Changes to a minibinder directed at an Apple domain-containing protein

The target is an Apple domain-containing protein from Scleractinia.

Target sequence: MVLTCRFPVLLTLCQMFSGLIAQHCSRQVSVYEMMLQRHIFKILIVETSNTLECLTACNDEKRCQSFNFVVSKNICEMNNRTKEARPEDFVLDSDRYYYGRVRNRVPLGSIPELPAESCKEIKASEGEQAVSGNYWFKSNLPKYAVLVHCDMKTEGKA

Starting binder sequence: MPEAASPRFDEEKGIIVIEIYEDDALEAVREAIDEFHKKYKGRSDHEWKKKILEEVEETYEERKKQ

Computed backbone of the complex, before any changes:
């Protein structure tokens, strides 16, 4: 079952399946009346009023990090960023809800099709578990990405 | 023709798929979809989906001129 709620209800559903919390819930995380703007790379106009088509499409798309679902229009807006990577673009929108991809999400910058814009962005996206290493970054040449080393011990400095 | 976005109809799934290549195309795409939804509310037949693709391209080209 997909969670479609704000912060408190995420915990409520996981608490109803308390064994699942201990084993990591693999459900998609949803936030009502929020969207991630400016990072949409693909739009689907779907025919059903549920999110199943969006979830399926996002799971089949390696670039998909999250999506916005437009409730009144059955539109799926796939994002190549999470709200953690770009919190400045995570805004209120009463006709949408935001889904963060959890299952099989490709880490930001780990493939050239999902290039990052900074080491700080990667650490924000992946959290404290982000490791130092080489990551793919956007280049000035279209469709090309370059490898750049990120030192996650000093992230935020360069 | 659409340098910043690429709309298509997926006949197998019965859905419209729009690839977005540039951020400034996104707003034009949204405006085109909103305009078309008002005009053809509730319809999902093959003909209106074809027209929405044309509207997206037209709106994008108009937005580029501004």
């Amino acid at each position: 079952m997909v969670l479609t709620c704000r912060f408190p209800v995420l915990l409520t559903l996981c608490q109803m399946f308390s064994g699942l919390i201990a084993q990591h819930c693999s459900r998609q995380v949803s936030v009502y009346e929020m969207m991630l703007q400016r990072h949409i790379f693909k739009i689907l106009i779907v025919e059903t009023s549920n999110t199943l088509e969006c979830l399926t499409a996002c799971n089949d798309e390696k670039r998909c990090q999250s999506f916005n679902f437009v409730v009144s229009k059955n539109i799926c807006e796939m994002n190549n960023r999470t709200k953690e990577a770009r919190p400045e673009d995570f805004v209120l929108d009463s006709d949408r809800y935001y889904y963060g991809r959890v299952r099989n999400r490709v880490p930001l910058g780990s493939i050239p099709e999902l290039p990052a814009e900074s080491c700080k962005e990667i650490k924000a996206s992946e959290g404290e578990q982000a490791v130092s290493g080489n990551y793919w970054f956007k280049s000035n040449l279209p469709k090309y990405a370059v490898l750049v080393h990120c030192d996650m011990k000093t992230e935020g400095k360069a | 023709m659409p340098e910043a976005a690429s709309p298509r109809f997926d006949e197998e799934k019965g859905i419209i798929v729009i690839e977005i290549y540039e951020d400034d195309a996104l707003e034009a795409v949204r405006e085109a979809i909103d305009e078309f939804h008002k005009k053809y509310k509730g319809r999902s037949d093959h003909e209106w989906k074809k027209k929405i693709l044309e509207e997206v391209e037209e709106t994008y080209e108009e937005r580029k001129k501004q």

All structures here are computed, as is every judgment that a change strengthens, weakens or preserves binding; none is measured.

The first variant makes Glu19→Asp and Asp23→Pro in the binder. Glu19, on strand 2, packs against target Lys42 and forms salt bridges with it and target Arg63, while Asp23, in a loop, grazes target Arg38. Our model estimates that the pair boosts binding, and the variant becomes the incumbent. The shorter Asp19 keeps only the Lys42 salt bridge, and Pro23 has no stable contact. These contacts do not explain the gain, and neither change can be credited alone.

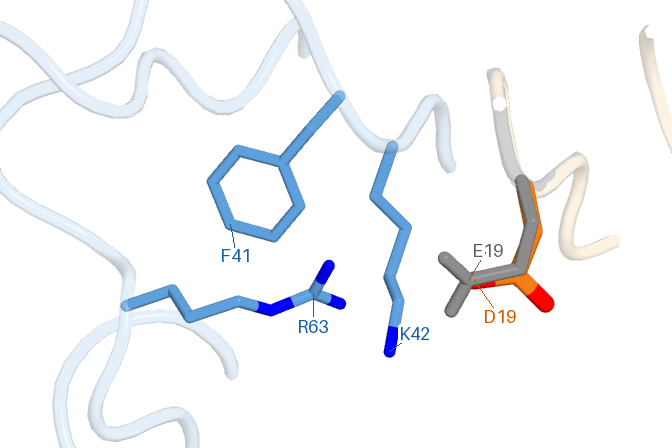
Glu19→Asp beside target Phe41, Lys42 and Arg63, with the old side chain gray, the new one orange and target residues blue. These views use one predicted model apiece and draw its polar contacts as dashes; the text goes by what most predictions agree on, which may be fewer bonds.

His37→Gln replaces a residue of binder helix 1 that rests against target Lys73. The predicted verdict is an improved binder, and the change is carried forward. Gln37 hydrogen-bonds to the backbone of Lys73, which its flexible amide may reach more readily than a ring can.

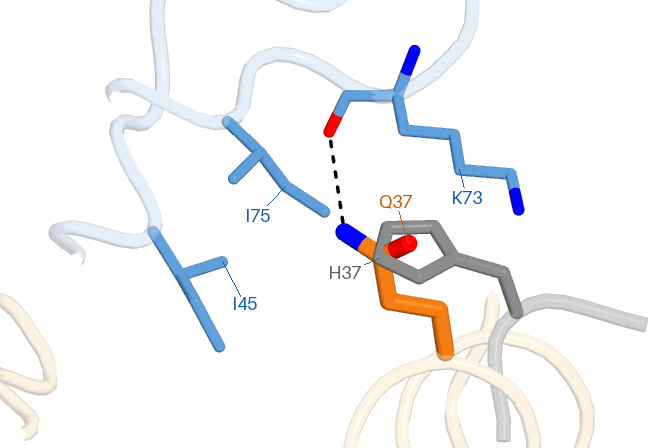
His37→Gln with target Ile45, Lys73 and Ile75.

Ser44→Asn alters a binder loop residue with no lasting target contact. The variant is predicted to bind about as strongly as the incumbent, which stands. Asn44 lies against target Glu47, but this contact seems to add little.

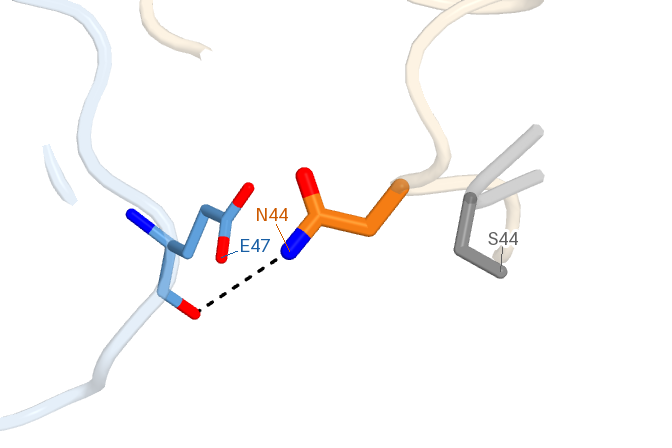
Ser44→Asn with target Glu47.

Leu26→Trp enlarges a side chain on binder helix 1 that packs against target Ile40. With this change, computed binding drops steeply, and Leu26 stays. No reliable complex is obtained, so new contacts cannot be assigned; the indole may be too bulky for the space.

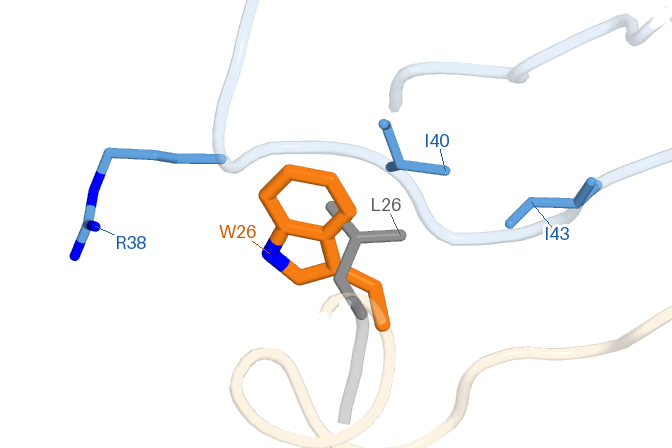
Leu26→Trp with target Arg38, Ile40 and Ile43.

The next variant combines Gln37→Asp, Lys49→Leu and Glu58→Lys. Binder Gln37 hydrogen-bonds to the backbone of target Lys73; on binder helix 2, Lys49 pairs with target Glu47 and Glu58 has no stable contact. If these changes are made, the binder is expected to bind better, and all are kept. None of the new side chains holds the target, but the binder shifts. Its Val56 now packs against target Ile45 and Ile75, and its Tyr60 against target Ile43, while its Arg8 leaves the like-charged target Lys42. Binder Ile15 and Leu26 lose target Leu44 and Ile40, respectively. The new hydrophobic packing and relieved repulsion plausibly outweigh the losses, though no single change is isolated.

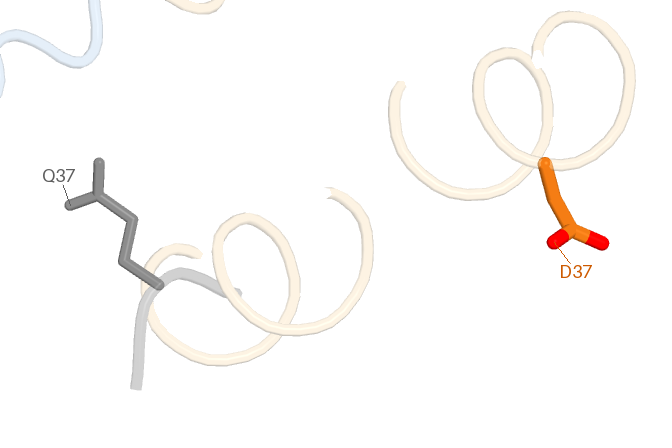
Gln37→Asp, with the old binder laid onto the new pose.

Ile15→Leu, Ile16→Phe and Ile20→Val all fall on binder strand 2. Ile15 touches target Val46, Ile16 packs against target Ile45, and Ile20 against target Phe41 and Ile43; Ile16 and Ile20 also form backbone hydrogen bonds with Ile45 and Phe41, respectively. Predicted binding goes down sharply, and the set is dropped. The complex cannot be placed with confidence. Reshaping these side chains may upset the pairing of binder and target strands, but the responsible change is unknown.

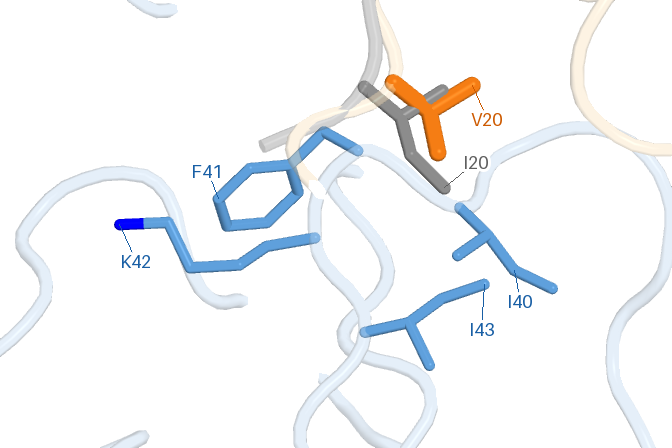
Ile20→Val with target Ile40, Phe41, Lys42 and Ile43.

Glu22→Phe and Glu55→His replace a binder loop residue that brushes target Ile40 and a helix 2 residue that brushes target Lys73. Our model estimates that binding is greatly diminished, so the incumbent remains. No dependable pose emerges. Losing two acids near a lysine-bearing surface could matter, but such faint contacts hardly account for the size of the loss.

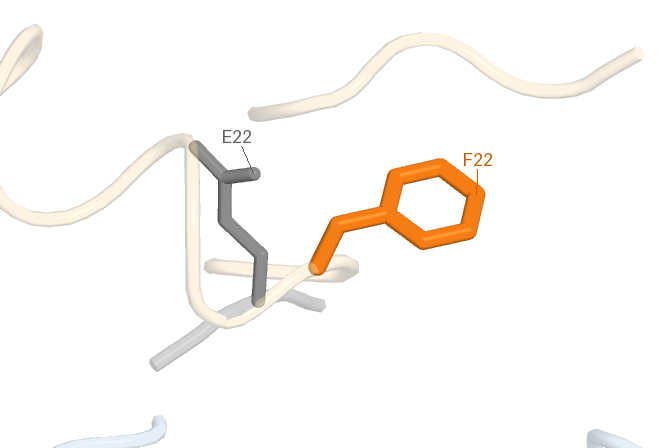
Glu22→Phe, with no target residue close enough to be drawn.

Ile52→Gln puts a polar side chain on binder helix 2, where isoleucine lightly touches target Ile45. The predicted verdict is a severely impaired binder, and Ile52 is retained. The binder's placement becomes uncertain. Isoleucine may be supporting the helix near the interface, a role less suited to an amide.

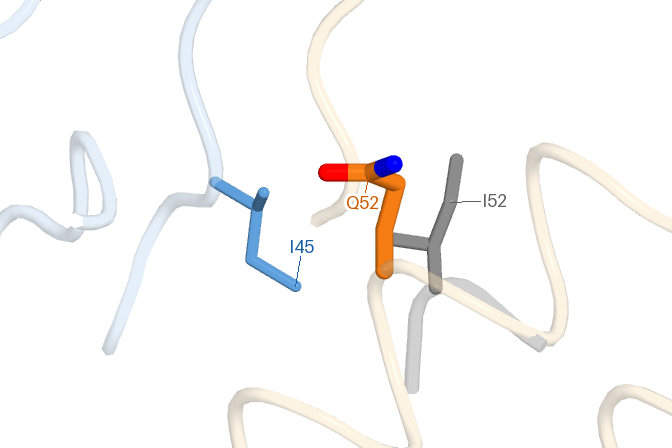
Ile52→Gln with target Ile45.

Pro23→Gly returns to the binder loop, where proline now just reaches target Arg38. The variant is predicted to bind much more strongly than the incumbent and replaces it. Gly23 makes no stable contact, so the cause is probably indirect: glycine allows backbone angles unfavorable to both aspartate and proline, which may let the loop after strand 2 settle.

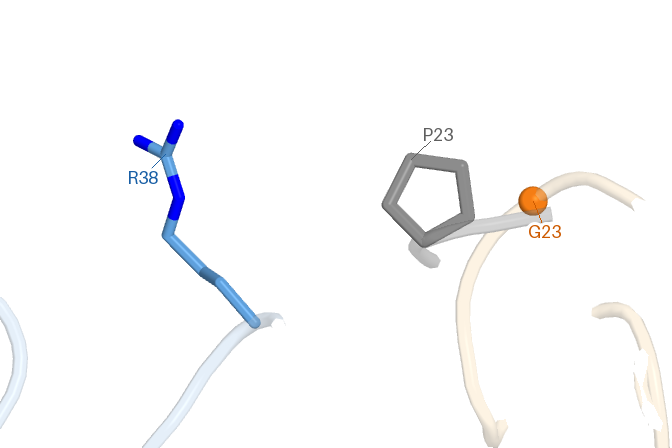
Pro23→Gly with target Arg38.

Ile16→Val trims the binder residue that packs against target Ile45 and hydrogen-bonds to its backbone. With this change, computed binding goes down, and it is not kept. Val16 preserves both interactions, and binder Glu55 gains a salt bridge with target Lys73. The contacts leave the loss unexplained, although valine may fill the space less completely.

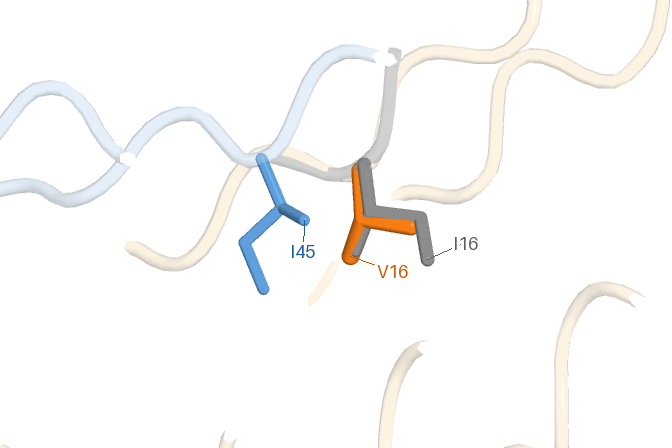
Ile16→Val with target Ile45.

Another variant joins Ile16→Val with His46→Arg and Ile52→Gln. Binder Ile16 pairs with target Ile45; on helix 2, His46 has no lasting contact and Ile52 skims target Ile45 and Glu47. If these changes are made, the binder is expected to bind worse, so the incumbent holds. Val16 keeps its interactions, Gln52 packs against Ile45, Arg46 makes no stable contact, and binder Glu55 again pairs with target Lys73. Ile16→Val and Ile52→Gln have each been unfavorable alone, so the loss need not involve Arg46.

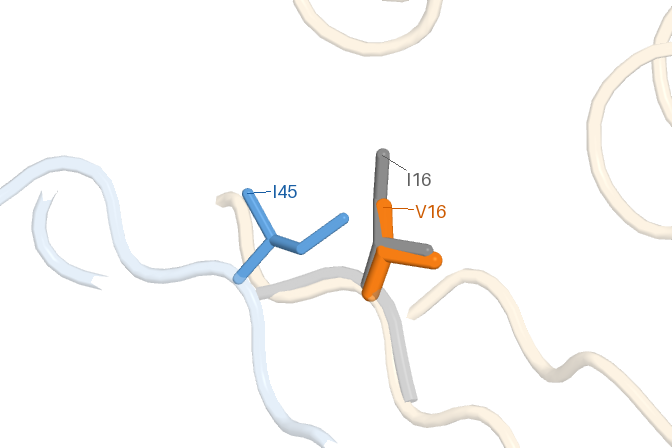
Ile16→Val, one of this variant's changes, with target Ile45.

Ala4→Gly alters a loop residue near the binder's N terminus that has no stable target contact. Predicted binding goes down, and Ala4 stays. Gly4 also makes no stable contact, while binder Ile15 regains target Leu44. Nothing in these contacts explains the decline.

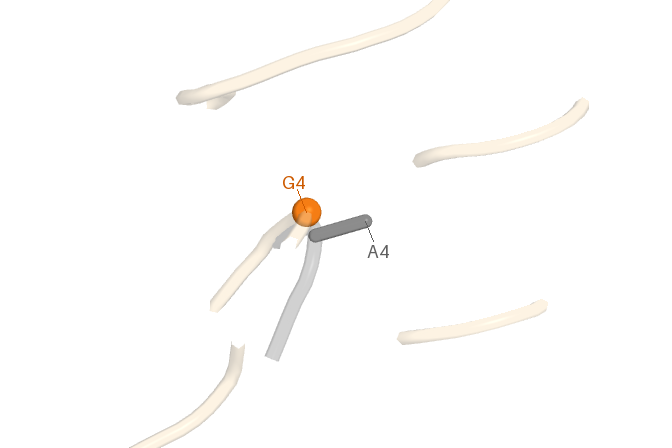
Ala4→Gly, with no target residue close enough to be drawn.

Ser44→Asn is made again on the present incumbent, whose Ser44 still does not engage the target. Our model estimates essentially no change in binding, and serine is retained. This time Asn44 has no lasting contact either, suggesting that this loop position contributes little.

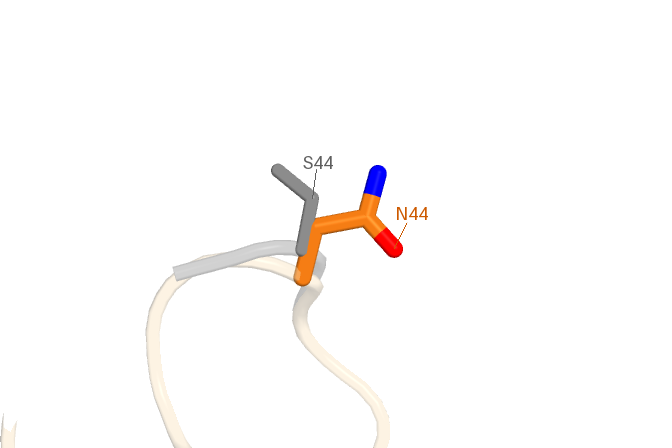
Ser44→Asn, with no target residue close enough to be drawn.

Ile52→Gln is also revisited alone, with binder Ile52 grazing target Ile45 and Glu47. The predicted verdict is an impaired binder, and the incumbent is unchanged. Gln52 makes no stable contact, though binder Ile15 picks up target Leu44. Every variant containing Gln52 has fared worse, whether or not it touches the target, consistent with a structural role for isoleucine.

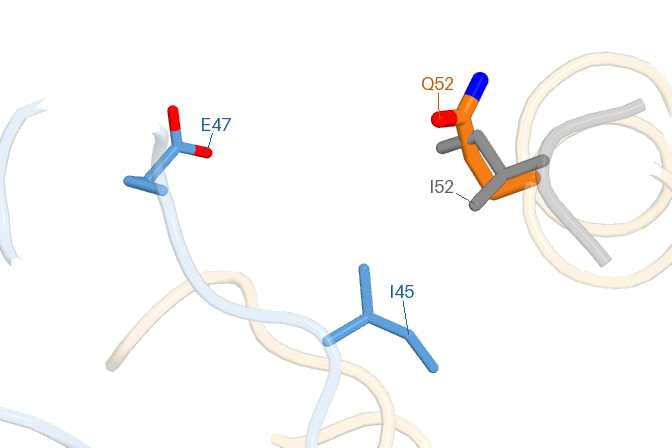
Ile52→Gln with target Ile45 and Glu47.

Trp48→Arg replaces an aromatic residue of binder helix 2 that only brushes target Glu47. The variant is predicted to bind about as strongly as the incumbent and is not adopted. Arg48 forms a salt bridge with Glu47, and binder Ile15 packs against target Leu44, but binder Arg8 again approaches target Lys42. The attractions and the repulsion may cancel.

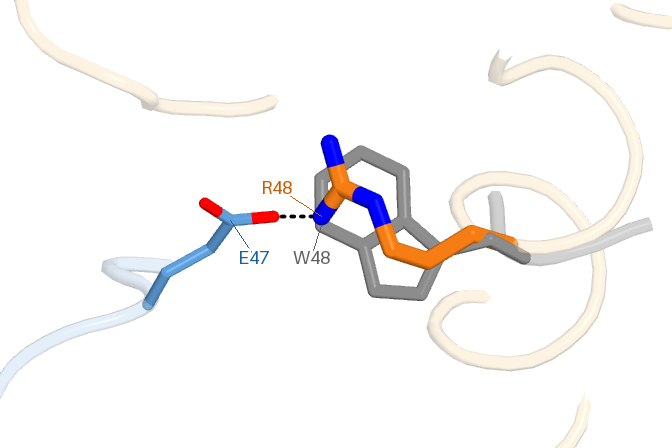
Trp48→Arg with target Glu47.

Gly14→Phe, Tyr60→Ser and Arg63→Ala are made together in the binder. Gly14, on strand 2, barely reaches target Ile45 and Glu47. On helix 2, Tyr60 packs against and hydrogen-bonds to target Glu77, while Arg63 lies on target Met35 and pairs with target Asp93, close to the like-charged target Arg96. With these changes, computed binding falls heavily, and none is kept. Phe14 packs against Glu47, but Ser60 and Ala63 lose their hold on the target. Stripping the helix of these contacts is a likely cause, although Phe14 may also contribute.

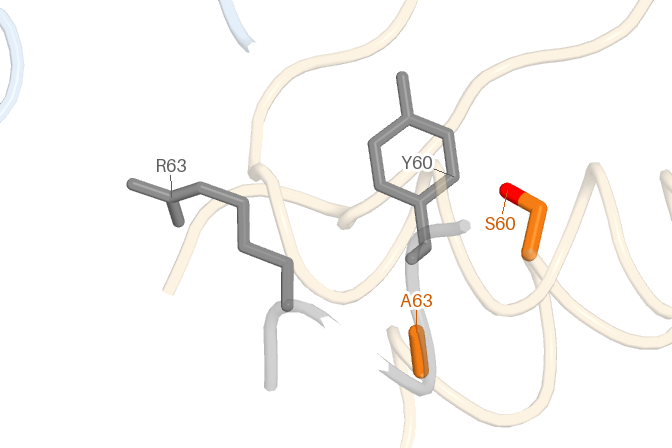
Arg63→Ala and Tyr60→Ser, with the old binder laid onto the new pose.

The best design overall is the incumbent established by Pro23→Gly. Relative to the start it carries Glu19→Asp, Asp23→Gly, His37→Asp, Lys49→Leu and Glu58→Lys, and it is predicted to bind far better, with a confidently modelled interface.

Final binder sequence: MPEAASPRFDEEKGIIVIDIYEGDALEAVREAIDEFDKKYKGRSDHEWLKKILEEVEKTYEERKKQ

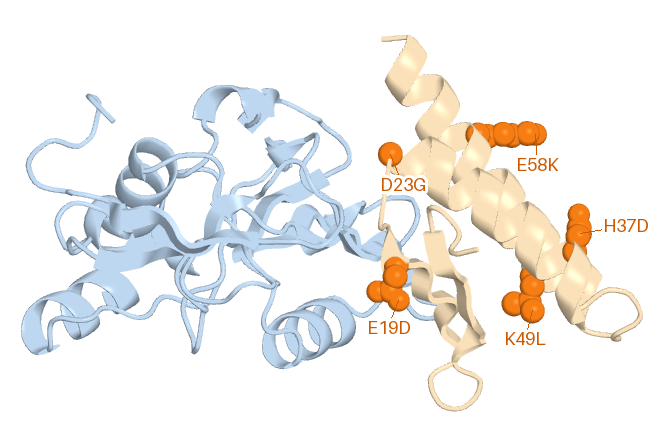
The final complex, with the target pale blue, the binder pale orange and side chains that differ from the start as orange spheres.

The predictions favor a binder that pairs a strand with the target's, through backbone hydrogen bonds from binder Ile16, Ile18 and Ile20 to target Ile45, Ile43 and Phe41. Branched hydrophobic side chains suit this strand: binder Ile15 covers target Val46, Val17 meets target Lys42 and Leu44, and position 16 prefers isoleucine to valine. At the margins, binder Asp19 and Lys13 complement target Lys42 and Glu53, and glycine is favored at binder position 23.

Binder helix 2 supplies the other main contacts, with hydrophobic Val56 against target Ile45 and Ile75, the ring and hydroxyl of Tyr60 at target Glu77, and the long, basic Arg63 at target Met35 and Asp93. The predictions disfavor binder Trp26, Gln52 and Gly4, as well as the combined changes tested at positions 15, 16 and 20, at 22 and 55, and at 14, 60 and 63. Adding contacts to target Glu47 brings no predicted gain in the variants that do so.